Designing a minibinder for an anti-sigma factor antagonist

The surface to be covered is a stretch of beta strand, its flanking loops and a neighboring helix on an anti-sigma factor antagonist from Thermomonosporaceae. All structures and binding effects described here are computed, and none has been measured.

Target sequence: MNTTYTAEGHIDAHPQVVLSVAHGPGGAIATLQGDLDVATAPALREGLLALLRPGLRLLVLDLSRLWFCDAAGVSVLLGTRRRATLLHIPLRLAAPRSRVAKILEVTGADCGFMIYSTLPEALALPLPPTLGPDRHRALCAG

Starting binder, 65 residues: PFKEHEYLRIIRERTEAAARAAAARQADEVRREHGLSPRDRLRAAIGRDDAGSFRVEIRARRPPQ

The predicted pose of the binder on its target:
């Protein structure tokens, strides 16, 4: 254990959100960790949009380590989807935790996403033909 | 078939001094946690956000295999 002290008297810097990107032959996996809220949304928006370049064949957002997402976070995800649609890049969401799945449901945003229970499921499926925004929820108005 | 090669950490601090300390510490941690060599590109940026706090962004990339 290392204890560090500084002349400023405190060390309290913690990442509020971490974005890690793995790239492979068929696309990219962006893993979000931490909190996606009004404080982290602007920089995360920039980071996700930078991944969406012409020629990317698939982007999967792994939400398994995203502990919190509020309305600002949903807006980031929707903006990412809008850009992906413009560039014809399939976008998949994997493994949202219960709290994040809830805000997506309450806002209605889940209707526009391809959401998978686990990352392996999101990666195992071939890239489907265009399927429309929602084919698995009866409550969504498409 | 997927290899991690891009990393982004976003940290918010109340003061510029805390942001500079966080930038240095997080840059070291990113290098250590992901096995980055001194040759691998790593950038740390500090900016002011809309609420007057300081946002630290650490971006790093390892060349793909």
């Amino acid at each position: 254990m290392n204890t560090t002290y500084t002349a400023e008297g405190h060390i309290d810097a913690h990442p509020q959100v971490v974005l890690s990107v793995a790239h492979g032959p068929g696309g990219a996996i962006a893993t979000l960790q931490g909190d996606l809220d009004v404080a982290t949304a602007p920089a995360l928006r920039e980071g996700l949009l930078a991944l969406l370049r012409p020629g990317l064949r698939l982007l999967v957002l792994d939400l398994s380590r995203l502990w919190f997402c509020d309305a600002a976070g949903v807006s980031v995800l929707l903006g990412t989807r809008r850009r992906a649609t413009l560039l014809h890049i399939p976008l998949r969401l994997a493994a949202p935790r219960s709290r994040v799945a809830k805000i997506l449901e309450v806002t209605g945003a889940d209707c526009g996403f391809m959401i998978y229970s686990t990352l392996p499921e999101a990666l195992a499926l071939p890239l489907p033909p265009t399927l429309g925004p929602d084919r698995h929820r009866a409550l969504c108005a498409g | 078939p997927f290899k991690e090669h891009e990393y982004l950490r976003i940290i918010r601090e109340r003061t510029e001094a805390a942001a500079r300390a966080a930038a240095a510490r997080q840059a070291d941690e990113v290098r250590r946690e992901h096995g980055l060599s001194p040759r691998d590109r790593l950038r740390a940026a500090i900016g002011r956000d809309d609420a007057g706090s300081f946002r630290v962004e650490i971006r790093a990339r390892r060349p793909p295999q």

Each design edits the baseline, meaning the best binder so far. The first baseline is the starting binder, which has no reliably predicted position on the target. Residues belong to the binder unless marked as the target's.

1. What do F2Q and E6F do? Computed binding goes down. The edits take an aromatic ring out of the N-terminal loop and put one in place of an acid in the first strand. With no dependable placement before or after, contacts cannot explain the drop.

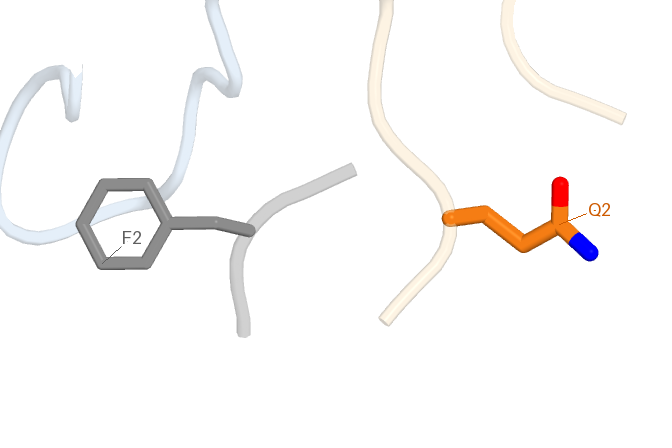
F2Q, with the old side chain gray and the new one orange; target residues, blue in close-ups, are too distant to appear here. The close-ups each come from a single predicted structure, whose polar contacts are dashed; some don't hold up in repeat predictions, and the text doesn't count them.

2. How do P1V and E13D fare? The pair is computed to be unfavorable. Valine replaces the terminal proline, and a first-strand acid becomes shorter while keeping its charge. The binder's position remains uncertain, and so does the cause.

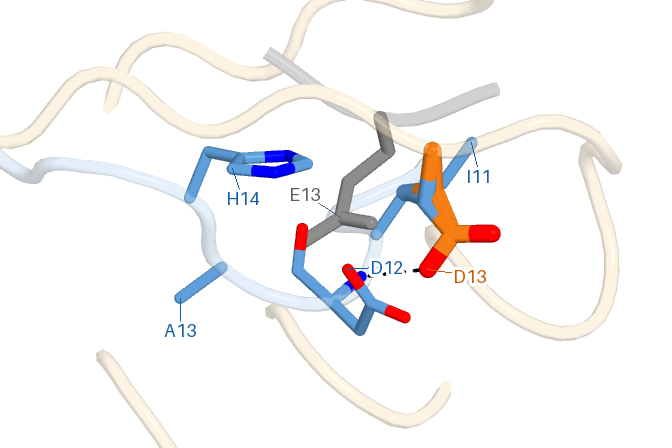
E13D with target I11, D12, A13 and H14.

3. What about R9L and R12K? These also lower computed binding. One first-strand arginine becomes hydrophobic and the other stays positive, but no trustworthy interface emerges to interpret.

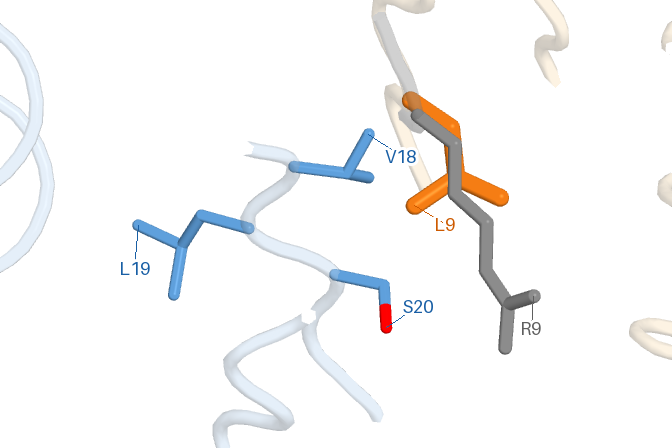
R9L with target V18, L19 and S20.

4. What follows from F2P and H5S? The design is computed to be unfavorable. Proline restricts the loop and serine puts a small hydroxyl side chain in the first strand, with the binder still lacking a clear site.

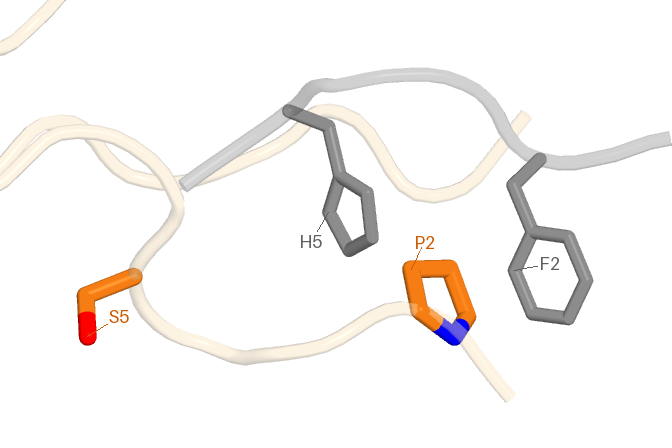
F2P and H5S, with no target residue near enough to draw.

5. What happens with H5T, E6S and Y7E? Computed binding goes up greatly, and this design becomes the baseline. The first strand, previously unplaced, now pairs with the target's strand: T5 and S6 form backbone-to-backbone hydrogen bonds with target V21. The T5 side chain also hydrogen-bonds to the backbone of target V21 and to target H23, against which it rests. E7 lies against target V18 and hydrogen-bonds to target S20. Threonine favors strands and holds a hydroxyl close to the backbone, which plausibly suits this pairing, though the credit belongs to the edits as a group.

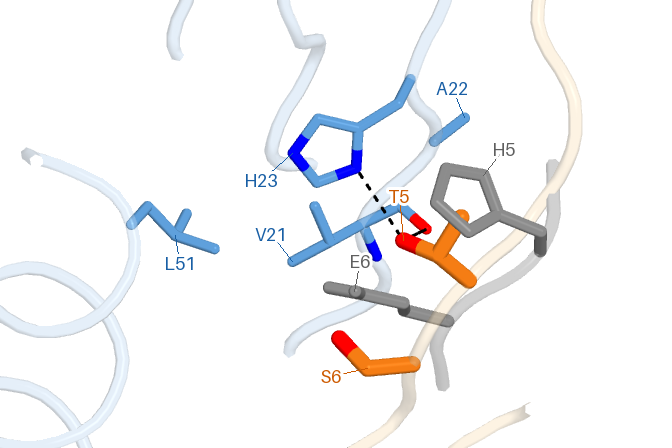
H5T and E6S with target V21, A22, H23 and L51.

6. How does the binder respond to I10A, D28V and E57R? Computed binding goes down sharply, and its placement becomes unreliable. In the baseline, I10 makes backbone hydrogen bonds with target Q16 and V17 and nestles against target V17 and A43. Alanine could keep those bonds but would probably leave a hydrophobic gap. D28 in the helix has no lasting contact and E57 in the third strand only grazes target A43, yet their edits may contribute.

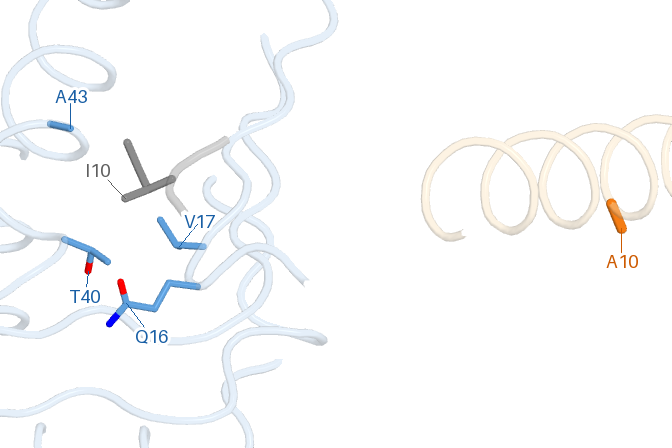
I10A with target Q16, V17, T40 and A43.

7. What do the helix edits A24L, Q26K and D28V bring? They are computed to be strongly unfavorable, leaving no well-defined complex. Of the original residues, only Q26 consistently meets the target, at P15. A positive charge may suit that spot poorly, or the new hydrophobic residues may disturb the helix.

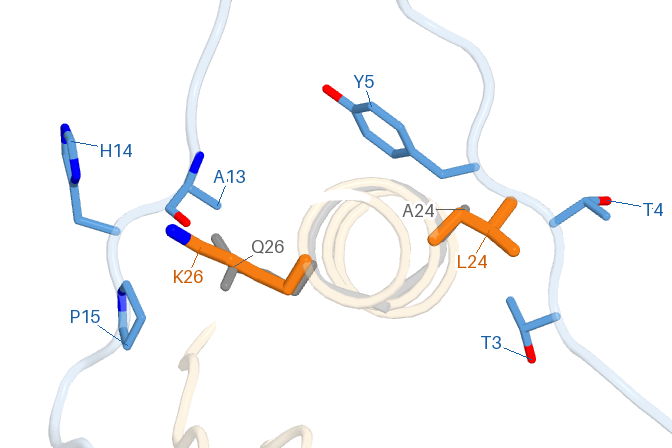
A24L and Q26K with target residues including A13, H14 and P15.

8. What is the effect of F2W with E13M? Computed binding falls steeply. In the baseline, F2 sits against target A22, H23, G24, A28, I29 and L123, while E13 leans on target A13. The edited binder cannot be placed with confidence, so the loss cannot be assigned to either the larger ring or the removal of the acid.

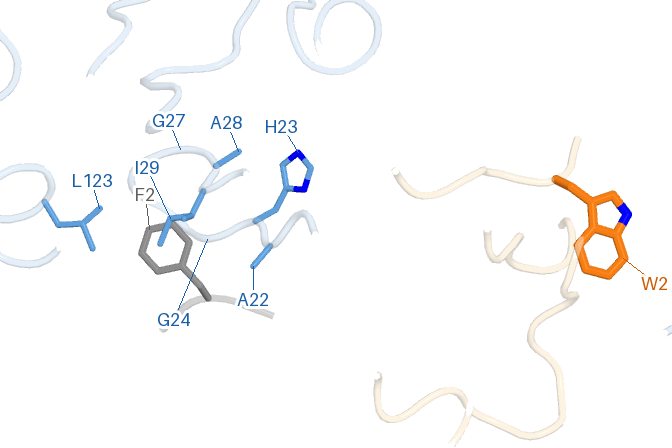
F2W with target A22, H23, G24, G27, A28, I29 and L123.

9. Where do K3F and I11M lead? These first-strand edits are computed to be unfavorable. K3 shares a backbone hydrogen bond with target H23, whereas F3 merely brushes target A22 and H23. M11 keeps the contact that I11 makes with target P15. Elsewhere, F2 loses target L123 and T5 loses a hydrogen bond to the backbone of target V21, suggesting that the start of the strand loosens.

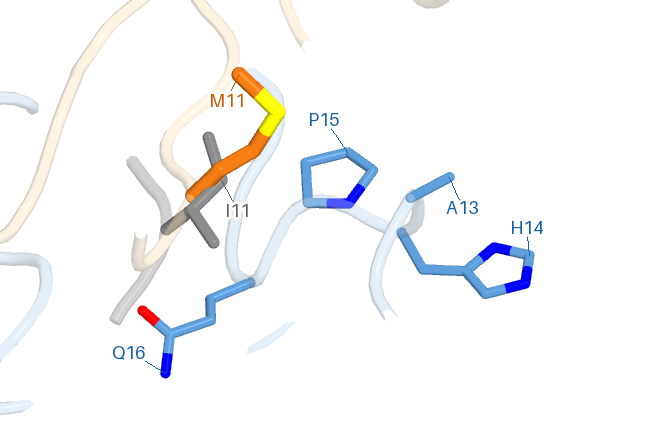
I11M with target A13, H14, P15 and Q16.

10. What comes of F2P, A24G and R59A? Computed binding goes far down, and no reliable arrangement remains. Proline removes the ring covering the patch around target A22 and I29, and alanine cannot make the salt bridge from third-strand R59 to target E46. Position 24 has no stable contact, but glycine could weaken its helix. Any of these may matter.

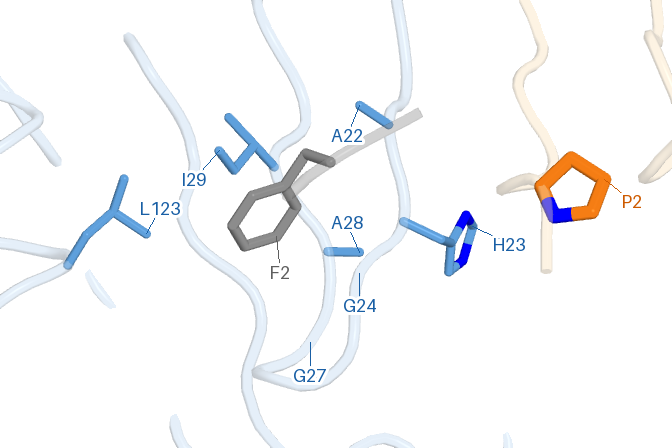
F2P with target residues including A22, H23, I29 and L123.

11. And R31L with R59Y? The combination is computed to be very unfavorable, with the binder's position again in doubt. Tyrosine lacks the positive charge that pairs R59 with target E46, a plausible cost. R31 in the helix does not steadily touch the target, though its replacement may also play a part.

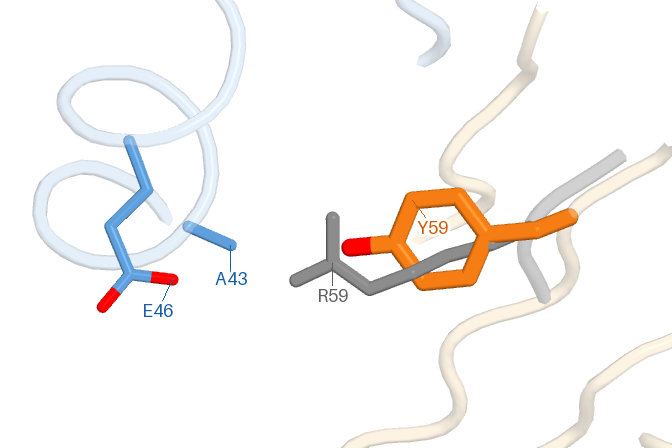
R59Y with target A43 and E46.

12. How do D28F and R32I compare with the baseline? Computed binding is much lower, and the complex becomes uncertain. Neither original helix residue holds a target contact, so contacts do not explain this. Trading charged residues for hydrophobic ones might unsettle the binder's own fold.

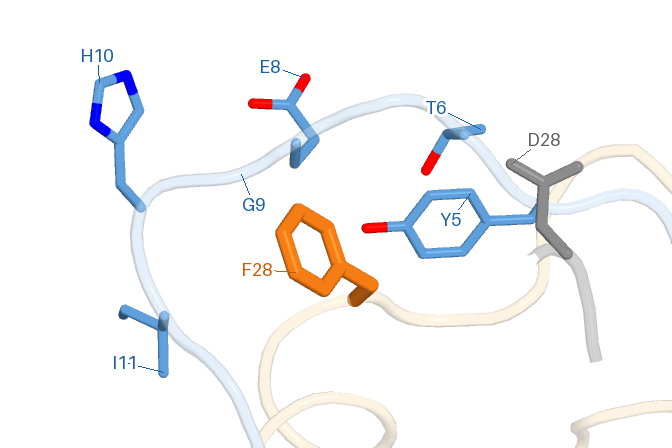
D28F with target Y5, T6, E8, G9, H10 and I11.

13. What do F2L and R12Y change? They are computed to be highly unfavorable, and no placement is dependable. Leucine is hydrophobic but lacks the flat face that F2 offers around target A22 and I29. Tyrosine replaces a flexible first-strand arginine lying against target Q16. Either edit could be responsible.

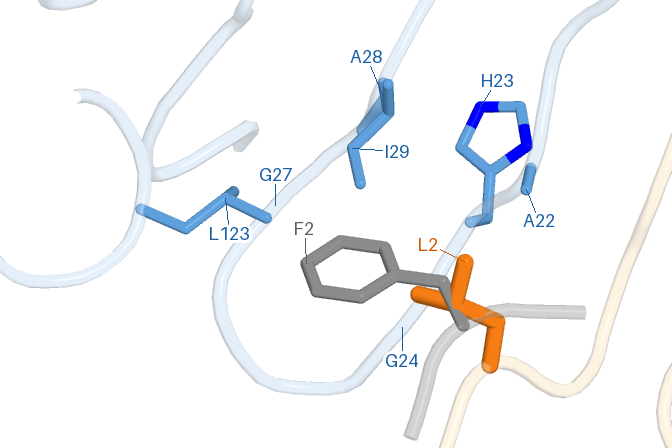
F2L with target residues including A22, H23, I29 and L123.

14. What results from F2Y and R32H? Computed binding is about unchanged, and the baseline stays. Y2 retains contact with target A22, H23, G24 and I29, though not with target A28 or L123. Position 32 has no persistent contact either way. The patch appears to tolerate another aromatic ring.

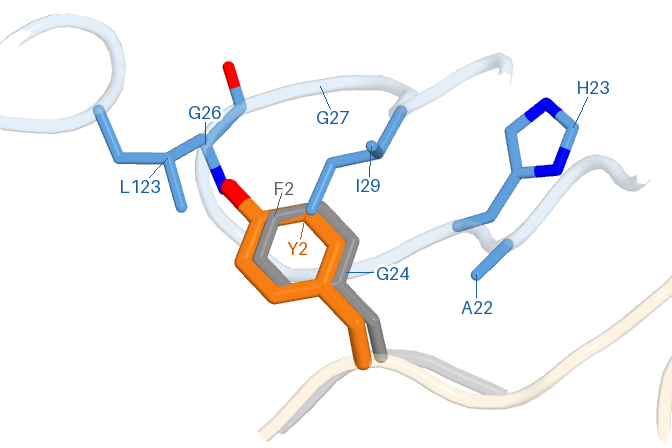
F2Y with target A22, H23, G24, G26, G27, I29 and L123.

15. How do K3H and E4P fare? Computed binding goes up, and both edits enter the baseline. H3 preserves the backbone hydrogen bond that K3 makes with target H23. E4 only skims target S20, V21 and A22, and P4 has similarly faint contact with target V21 and A22. These contacts do not explain the gain, although proline may help by limiting backbone motion.

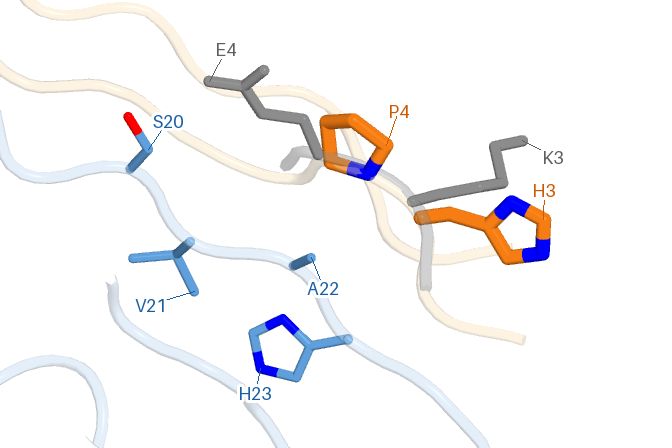
K3H and E4P with target S20, V21, A22 and H23.

16. What happens when F2W comes with H34L? The pair is computed to be favorable and is carried forward. W2 keeps the contacts of F2 and extends to target G26 and G27. E7 shifts its packing from target V18 to target S20, and L8 settles against target L19. Helix position 34 has no stable contact before or after. The broad indole plausibly suits a glycine-rich loop, where backbone is exposed. Still, F2W is also part of the steep loss in design 8, so the accompanying sequence matters and tryptophan alone cannot take the credit.

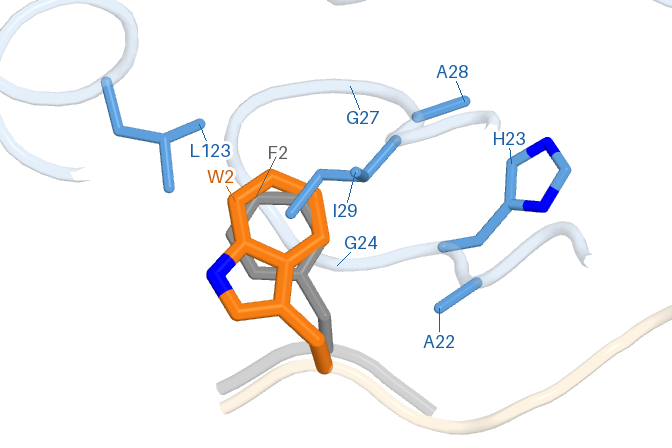
F2W with target A22, H23, G24, G27, A28, I29 and L123.

17. What about E13Y, A18L and R59Y? Computed binding goes down, so the baseline stands. Y13, like E13, only grazes target D12, and helix position 18 has no lasting contact in either form. Y59 loses the salt bridge to target E46 without finding another steady partner, and E7 stops packing against target S20. The missing charge pair is a likely contributor, in keeping with designs 10 and 11.

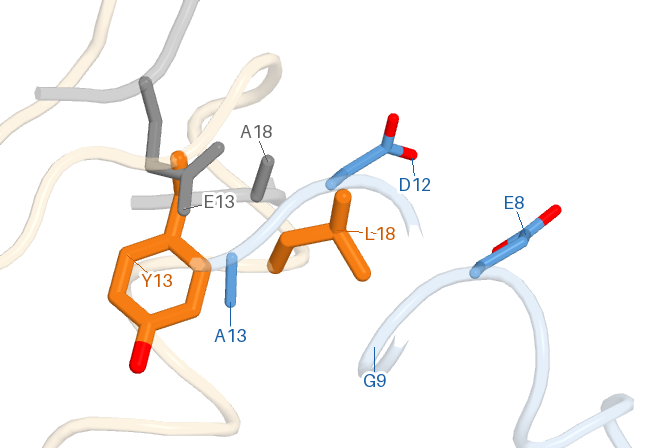
E13Y and A18L with target E8, G9, D12 and A13.

The best binder overall is design 16, which carries F2W, K3H, E4P, H5T, E6S, Y7E and H34L. Its computed binding is far above that of the start, and its interface is confidently predicted.

Final sequence: PWHPTSELRIIRERTEAAARAAAARQADEVRRELGLSPRDRLRAAIGRDDAGSFRVEIRARRPPQ

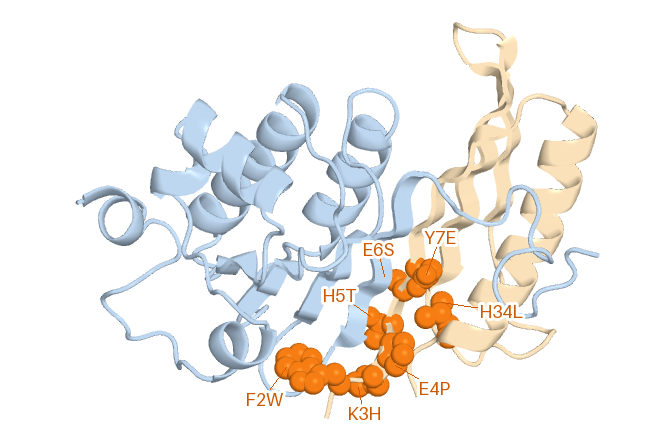
The whole final complex, with the target pale blue, the binder pale orange and side chains that differ from the start as orange spheres.

What does this target want from a binder? The predictions favor a strand that pairs with the target's own, through backbone hydrogen bonds from H3 to target H23, T5 and S6 to target V21, L8 to target L19, and I10 to target Q16 and V17. Along it they favor small hydroxyl side chains at 5 and 6 together with glutamate at 7, and histidine at 3 together with proline at 4. Hydrophobic L8 and I10 reach across to A43 on the target's helix. Beyond the strand, the predictions favor an aromatic ring at position 2 against the target's glycine-rich loop, and a positive side chain at 59 opposite target E46.

They argue against a nonaromatic residue at 2, shrinking I10, removing the charge at 59, and making the charged helix positions 28, 31 and 32 hydrophobic. Each of these preferences is inferred from edits made in combination.